Designing a nanobody against a Paenibacillus AraC/XylS-type domain protein

The target is an HTH araC/xylS-type domain-containing protein from an unclassified Paenibacillus, possibly just one domain of it: MFETIAEEARNQLLHGRTFADQVYKWVTRCMPSSFPSVKDAASNFNVSVRTLQSNLKQEQATYNQLFNKARMEFAVHYLKIPHFTVGEIAYLLQFSEPSAFQSAFKRWTGLPPGQFRETCRYKQRGVPYNK

The starting binder is a nanobody, numbered sequentially along its chain: QVQLVESGGGLVQAGGSLRLSCAASGATLGINTMTWFRQAPGKEREFVAAVTLIGGVTTYLPSVKGRFTISRDNAKNTVYLQMSSLKPEDTAVYYCGGRENFDNPRSDSGVYWGQGTQVTVSS

Predicted complex (target, then binder):
């Protein structure tokens, strides 16, 4: 009786609004101090890796998608800071090389990182972006 | 699944303004680009504007650039289309779309769609 109620409450926490949202928020809190693997995520949520992946798939998500989404949010933050180079940001976010970062960033935002940064500088100066 | 709900359409005189909203709910973490398309009677669906949910990068149909502004509120899972200086040729049903990536924003392939909201601009 009491354990069934506790299991239902635990299941509601895991499947509450969305399990994928909970995983994404947790990954975002880990970064940039750590870059958790799918095994780390499974351990945090007290499930097997297979169960984590299955739960995410039911929500049409993958751990890699959530992980990369978090990395790209931090990339946007770092690009707004004037003294970080694109190469330094790639390293800070654990890309194997700057070209991998540039390709991923363009896929997620539609612009290469350098061009994105220039767009931010135009907005800060109050000049309309026309290029 | 993903649900997209448009609102804010209506009748407005030429030169007027409207603000369209598109609220997203459900399995939205797979959506990273939000789009507006429109379709006038007897015409093909036409791309209007897009914004990436990471980075806020925007793209516009040339004929609406400078008049329409797309924006996002990620906390509310909502995207807006502020339409100003409206013209009779802007009359259409406006559809909100969601897609995984910013690949080929003019394509209607791989897009989740709302039911649309009517915008009518009288002369």
């Amino acid at each position: 009786m009491f354990e069934t109620i506790a299991e239902e409450a635990r299941n509601q926490l895991l499947h509450g609004r969305t399990f994928a949202d909970q995983v994404y928020k947790w990954v975002t809190r880990c970064m940039p101090s750590s870059f958790p693997s799918v095994k780390d995520a499974a351990s945090n949520f007290n499930v097997s890796v297979r169960t984590l992946q299955s739960n995410l798939k039911q929500e049409q998500a993958t751990y890699n998608q959530l992980f990369n989404k978090a990395r790209m949010e931090f990339a946007v933050h770092y690009l707004k800071i004037p003294h970080f180079t694109v190469g330094e940001i790639a390293y800070l976010l654990q890309f194997s090389e700057p070209s991998a970062f540039q390709s991923a960033f363009k896929r997620w935002t539609g612009l290469p990182p350098g061009q994105f940064r220039e767009t931010c500088r135009y907005k800060q100066r109050g000049v309309p972006y026309n290029k | 699944q993903v649900q997209l709900v448009e609102s804010g359409g209506g009748l407005v005189q030429a030169g007027g303004s409207l603000r369209l909203s598109c609220a997203a709910s459900g399995a939205t973490l797979g959506i990273n680009t939000m789009t507006w398309f429109r379709q006038a009677p007897g015409k093909e669906r036409e791309f209007v504007a897009a914004v990436t949910l990471i980075g806020g990068v925007t793209t516009y149909l040339p004929s609406v650039k400078g008049r329409f502004t797309i924006s996002r509120d990620n906390a509310k899972n909502t995207v807006y289309l502020q339409m100003s200086s409206l013209k009779p040729e802007d009359t259409a049903v406006y559809y909100c779309g969601g897609r995984e990536n910013f690949d080929n924003p003019r394509s209607d392939s791989g897009v989740y769609w709302g039911q649309g909201t009517q915008v009518t601009v009288s002369s």

All structures here are computed, and the effects on binding are predicted from those modelled interfaces rather than measured.

The first variant, Asn101→Phe/Phe102→His, is predicted to impair binding severely. In the starting design these CDR3 residues lie side by side, Asn101 against the target's Arg107 and Phe102 against its Thr109 and Gly110. The model cannot place the variant reliably, so there are no new contacts to inspect, and neither mutation can be blamed individually. The starting design remains the current lead.

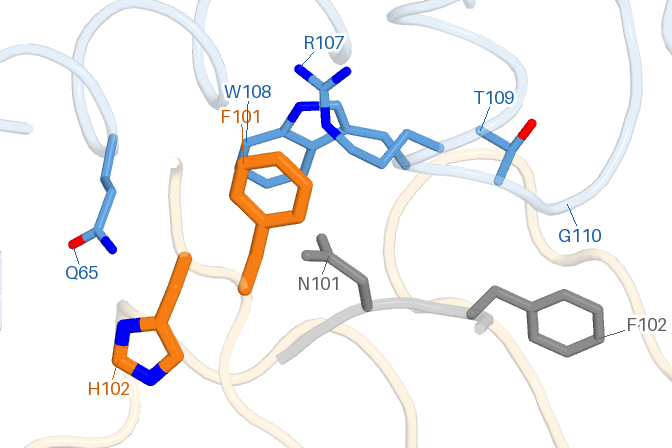
Asn101→Phe/Phe102→His overlaid on the starting pose near target Arg107 to Gly110, with old side chains gray, new ones orange and target residues blue. Dashes in these pictures mark polar contacts in a single prediction; some don't hold up in repeat predictions, and the text doesn't count them.

With Leu29→Trp/Asn101→Phe, the modelled interface improves. In CDR1, Leu29 rests against the target's helical residues Ala20, Asp21, Tyr24 and Leu66. Tryptophan keeps these neighbors, reaches Ala61, and lies against Lys69 where leucine made a backbone hydrogen bond. Phe101 adds target Trp108 to the existing Arg107 contact, and the binder's Asn32 shifts its hydrogen bond from Lys69 to the Trp108 backbone. Both rings plausibly bury more nonpolar surface, though their contributions cannot be separated. This variant becomes the current lead.

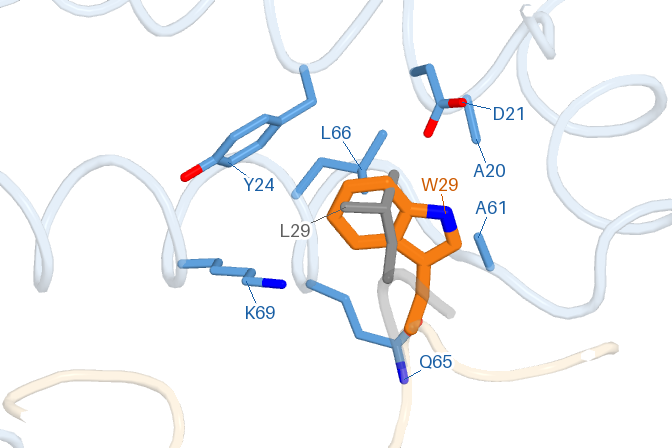
Leu29→Trp among target Ala20, Asp21, Tyr24, Ala61, Leu66 and Lys69.

Trp29→Ile/Ile54→Asn/Val57→Leu/Phe102→Gln is far less likely to bind, by the model, and is dropped. No dependable pose emerges. In the lead, CDR2 sets Ile54 against the target's Lys69, Met72, Glu73 and Trp108, and Val57 against its Thr109, Leu111 and Phe116. Shrinking residue 29 while making residues 54 and 102 polar could weaken several nonpolar contacts at once.

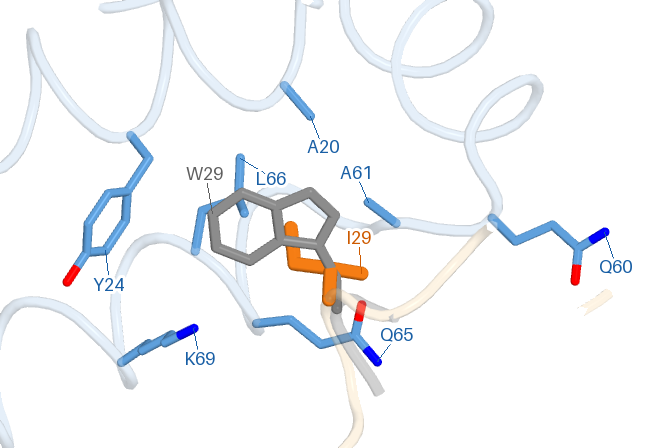
Trp29→Ile overlaid on the lead's pose, near target Ala20, Tyr24, Leu66 and Lys69.

Leu53→Ile/Val57→Ile/Phe101→Ser/Phe102→Tyr is computed to be unfavorable. In CDR2, Ile57 keeps valine's partners, and Ile53 only grazes the target's Lys69 and Glu73. CDR3 changes more. Ser101 lets go of target Arg107 and Trp108, and Tyr102 takes its place, giving up Phe102's contacts with Thr109 and Gly110 and its backbone hydrogen bond to Arg107. The binder's Asn32 also loses its bond to Trp108. The relocated ring apparently does not make up for these losses, and the lead stands.

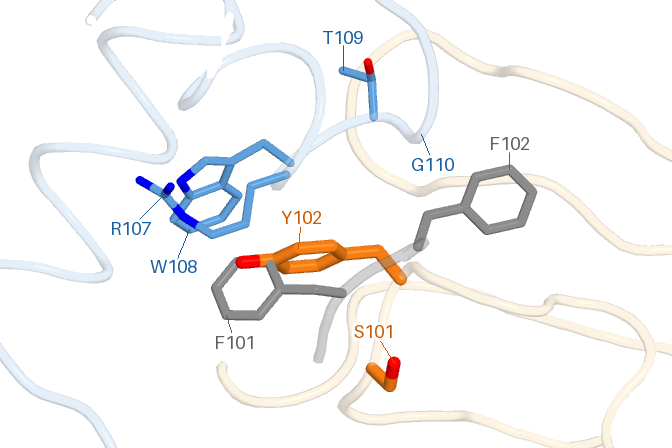
Phe101→Ser and Phe102→Tyr beside target Arg107, Trp108, Thr109 and Gly110.

Asn32→Tyr/Thr52→Leu/Gly56→Lys/Phe102→Leu is predicted to be strongly deleterious and is not kept. In the lead, Asn32 of CDR1 and Thr52 of CDR2 sit against the target's Trp108 and Thr109 respectively, while Gly56 just brushes its Lys123. All three become bulkier, so crowding is a reasonable guess, but the variant's placement is too uncertain to confirm it.

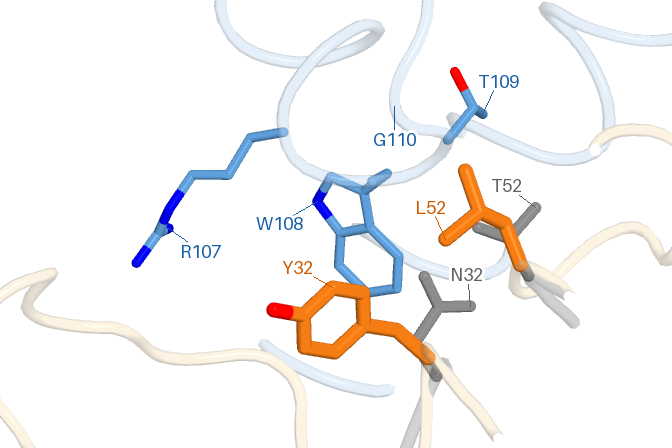
Asn32→Tyr and Thr52→Leu overlaid on the lead's pose, beside target Arg107 to Gly110.

For the single mutation Gly55→Met, the modelled interface deteriorates sharply. This CDR2 glycine makes only glancing contact with the target's Val76 and Phe116. Such a hydrophobic neighborhood might seem to invite methionine, yet the model finds no convincing complex. The loop may need glycine's backbone freedom or its small size. Gly55 stays.

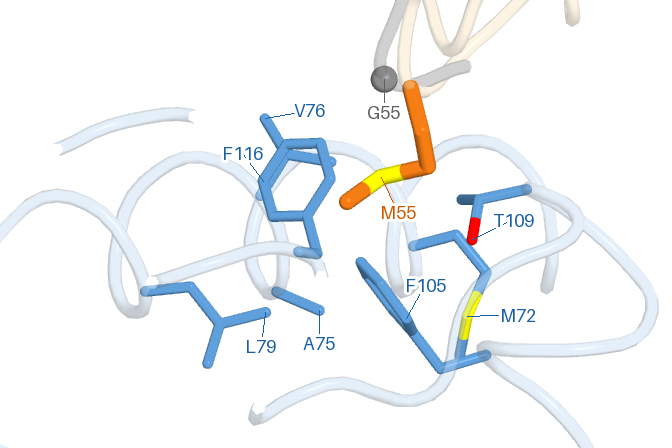
Gly55→Met overlaid on the lead's pose, near target Met72, Val76 and Phe116.

Asn32→Trp is predicted to impair binding greatly. Asparagine lies against the target's Trp108 and hydrogen-bonds to its backbone. An indole is much larger and cannot reproduce the geometry of that small amide, which may be why no reliable pose results. The lead is unchanged.

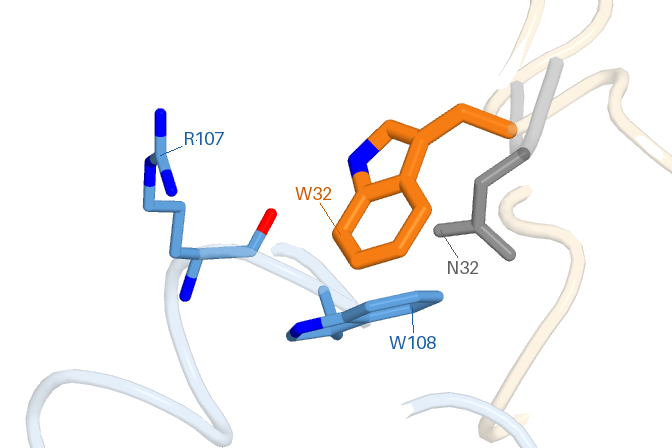
Asn32→Trp overlaid on the lead's pose, beside target Arg107 and Trp108.

Asn32→Met is computed to be highly unfavorable as well, again without a trustworthy pose. Methionine is flexible and slimmer than tryptophan, so a rigid ring cannot be the whole problem. Together the two single mutations suggest that the spot beside target Trp108 suits a short, polar side chain, and Asn32 is retained.

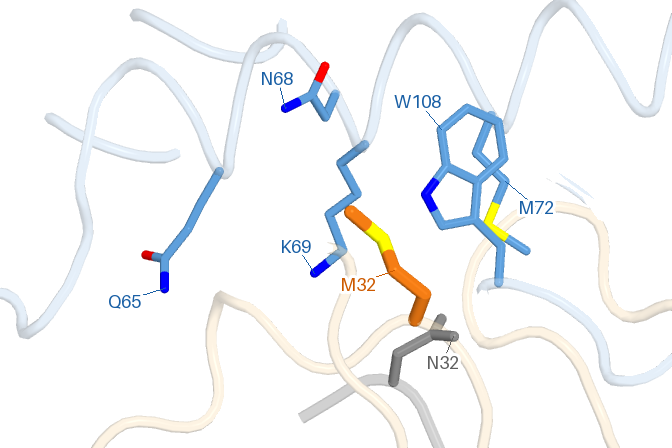
Asn32→Met with target Gln65, Asn68, Lys69, Met72 and Trp108.

Phe102→Leu is predicted to be beneficial. Phenylalanine touches the target's Thr109 and Gly110 and forms a backbone hydrogen bond with its Arg107, whereas leucine has no lasting contact with the target. The contacts therefore do not explain the gain. This mutation was also part of the earlier variant containing Asn32→Tyr, a reminder that a group's result says little about each member. Leu102 joins Trp29 and Phe101 in the current lead.

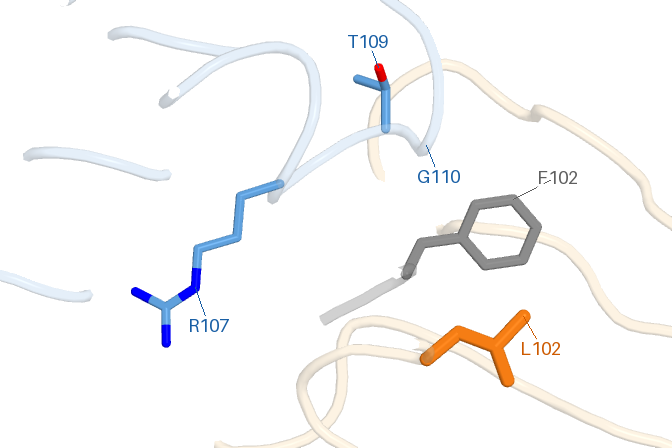
Phe102→Leu near target Arg107, Thr109 and Gly110.

Ala27→Lys/Leu53→Trp makes the nanobody much less likely to bind, by the model. In CDR1, Ala27 touches only the target's loop residue Gln60. Lysine extends along Gln58 and Glu59 too, and hydrogen-bonds to the Gln58 backbone. Trp53, like the leucine before it, stays clear of the target, but its neighbor Thr52 loses a hydrogen bond to the backbone of target Thr109. The bulky ring may disturb CDR2, although the pair does not isolate this. Neither mutation is adopted here.

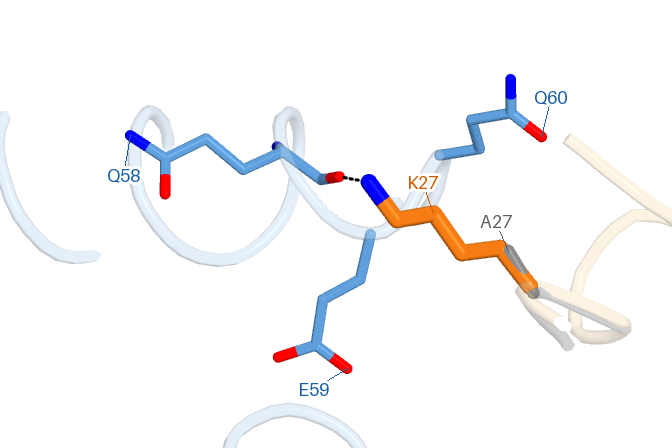
Ala27→Lys beside target Gln58, Glu59 and Gln60.

Ala27→Lys alone is predicted to be strongly deleterious. Alanine's modest contact with target Gln60 gives way to a complex the model cannot settle on. Trp53 is thus not needed for a poor prediction, and lysine's attractive contacts in the preceding variant are no evidence that it helps. The lead keeps Ala27.

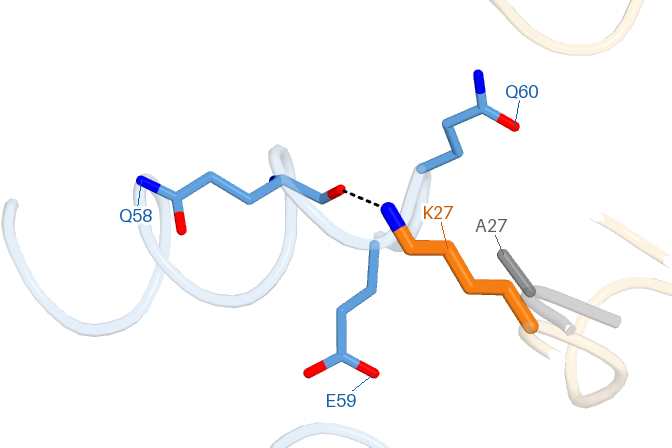
Ala27→Lys with target residues Gln58 to Gln60.

Ala27→Lys/Thr33→Val/Arg106→Tyr/Val111→Ile is predicted to improve binding. Lys27 hydrogen-bonds to the backbone of target Gln58 and lies along Glu59 and Gln60, where a nearby acidic group suits its positive charge. The binder's residues 33 in CDR1 and 106 and 111 in CDR3 make no persistent target contact before or after, and its Asn32 loses the hydrogen bond to Trp108. Since lysine alone fares badly, its companions evidently matter, perhaps by shaping the loops, but the contacts do not show how. All four mutations enter the current lead.

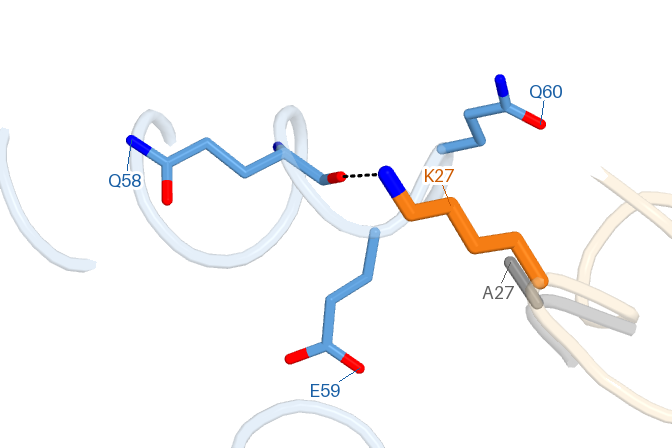
Ala27→Lys alongside target Gln58, Glu59 and Gln60.

With Gly30→Ala/Ile54→Thr/Gly55→Ser/Phe101→Asp, the modelled interface deteriorates severely, leaving no credible pose. The lead's Gly30, in CDR1, skims the target's Gln60 and Gln65. This variant gives side chains to that glycine and to Gly55, and puts polar groups at positions 54 and 101, both of which flank target Trp108. Lost flexibility and lost hydrophobic contact are both possible causes. The variant is set aside.

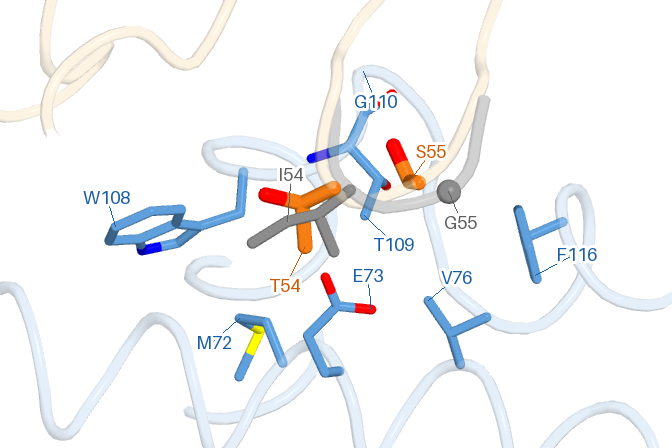
Ile54→Thr and Gly55→Ser overlaid on the lead's pose, near target Met72, Glu73, Val76, Trp108 and Phe116.

Phe101→Arg is predicted to impair binding. The phenyl ring rests against the target's Arg107 and Trp108, while arginine holds on to neither, possibly because it brings a positive charge close to Arg107. The binder's Trp29 gains a hydrogen bond to target Asp21, but Thr52 loses its bond to the Thr109 backbone. This single mutation supports an uncharged ring at position 101, and phenylalanine stays.

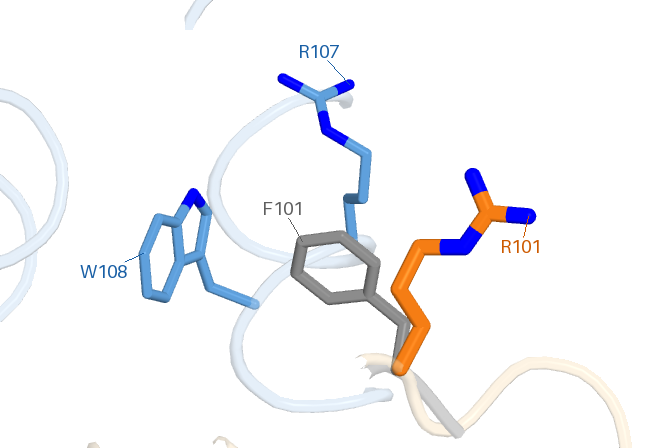
Phe101→Arg beside target Arg107 and Trp108.

Trp29→Phe/Ile54→Tyr is computed to be very unfavorable. Phe29 keeps the target's Ala20, Tyr24 and Leu66 but no longer reaches Asp21, Ala61 or Lys69. Tyr54 hydrogen-bonds to target Glu73 and meets Thr109, while losing Trp108. The whole binder shifts, and its Lys27 leaves target residues 58 to 60 for a salt bridge with Asp21. The new polar bonds apparently cannot compensate for the altered fit, so the lead is retained.

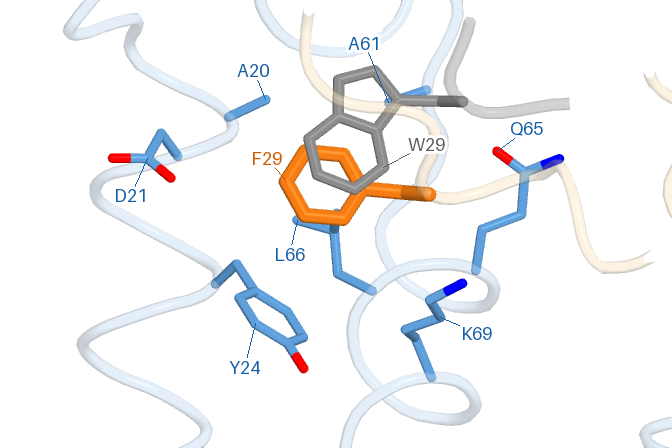
Trp29→Phe among target Ala20, Asp21, Tyr24, Ala61, Leu66 and Lys69.

Gly55→Tyr is predicted to be highly deleterious. Unlike glycine, the ring makes substantial contact with the target, at Leu111, Phe116 and Thr119. However, the binder's Ile54 loses target Met72, and its Lys27 loses both Gln60 and the hydrogen bond to Gln58. A side chain here seems to unseat other parts of the interface, consistent with the methionine result. Glycine is kept.

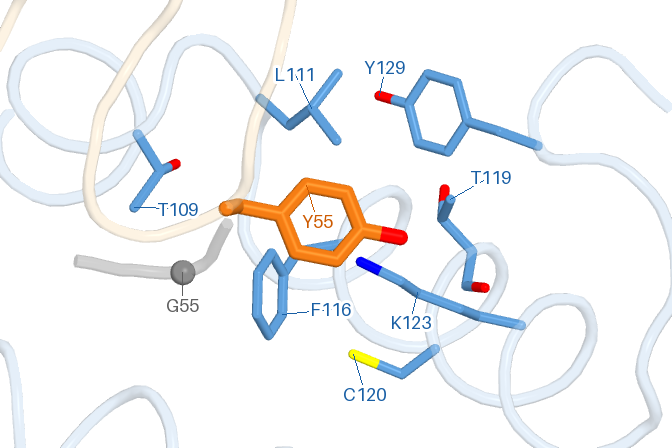
Gly55→Tyr near target Leu111, Phe116 and Thr119.

Lys27→Arg is predicted to be neutral. Arginine forms a salt bridge with the target's Glu59 but gives up lysine's hydrogen bond to the Gln58 backbone and its contact with Gln60. The exchange appears roughly even, and the lead keeps lysine.

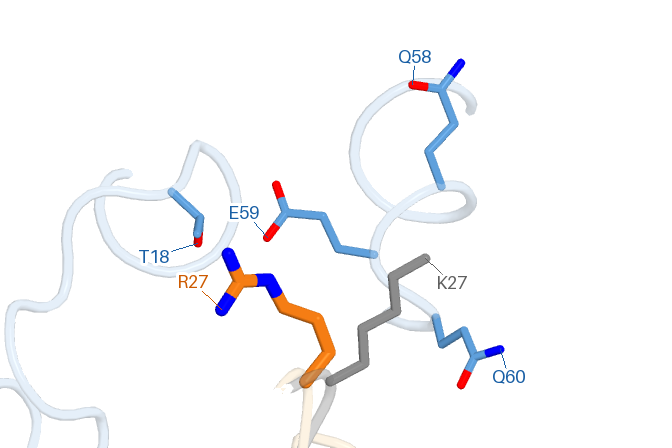
Lys27→Arg near target Gln58, Glu59 and Gln60.

The best design overall carries Ala27→Lys/Leu29→Trp/Thr33→Val/Asn101→Phe/Phe102→Leu/Arg106→Tyr/Val111→Ile. It is far more likely to bind than the starting nanobody, by the model, and its interface is predicted with confidence.

Its sequence is: QVQLVESGGGLVQAGGSLRLSCAASGKTWGINVMTWFRQAPGKEREFVAAVTLIGGVTTYLPSVKGRFTISRDNAKNTVYLQMSSLKPEDTAVYYCGGREFLDNPYSDSGIYWGQGTQVTVSS

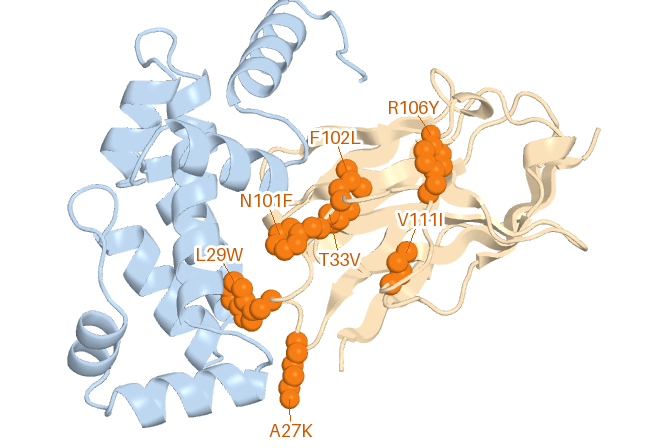
The final complex, with the target pale blue, the binder pale orange and side chains that differ from the start as orange spheres.

Against this target, the predictions favor nonpolar contacts from all three CDRs. Binder position 29 does best with a broad tryptophan spanning the target's Ala20, Asp21, Tyr24, Ala61, Leu66 and Lys69. Target Trp108 is surrounded by a short polar Asn32, an aliphatic Ile54 and an aromatic Phe101, which also covers target Arg107. The binder's Thr52 hydrogen-bonds to the backbone of target Thr109, and Val57 meets target Thr109, Leu111 and Phe116. Positions 29, 52, 54 and 57 were changed only in combinations, so their preferences are less certain.

At the edge, the model favors leucine over phenylalanine at binder position 102. It accepts lysine or arginine at position 27, near target Glu59, but only in the design that also carries Val33, Tyr106 and Ile111. The predictions argue against large hydrophobic side chains at position 32, replacing Gly55, and charged or small polar residues at position 101. They also discourage pursuing extra contacts that disturb the fit elsewhere.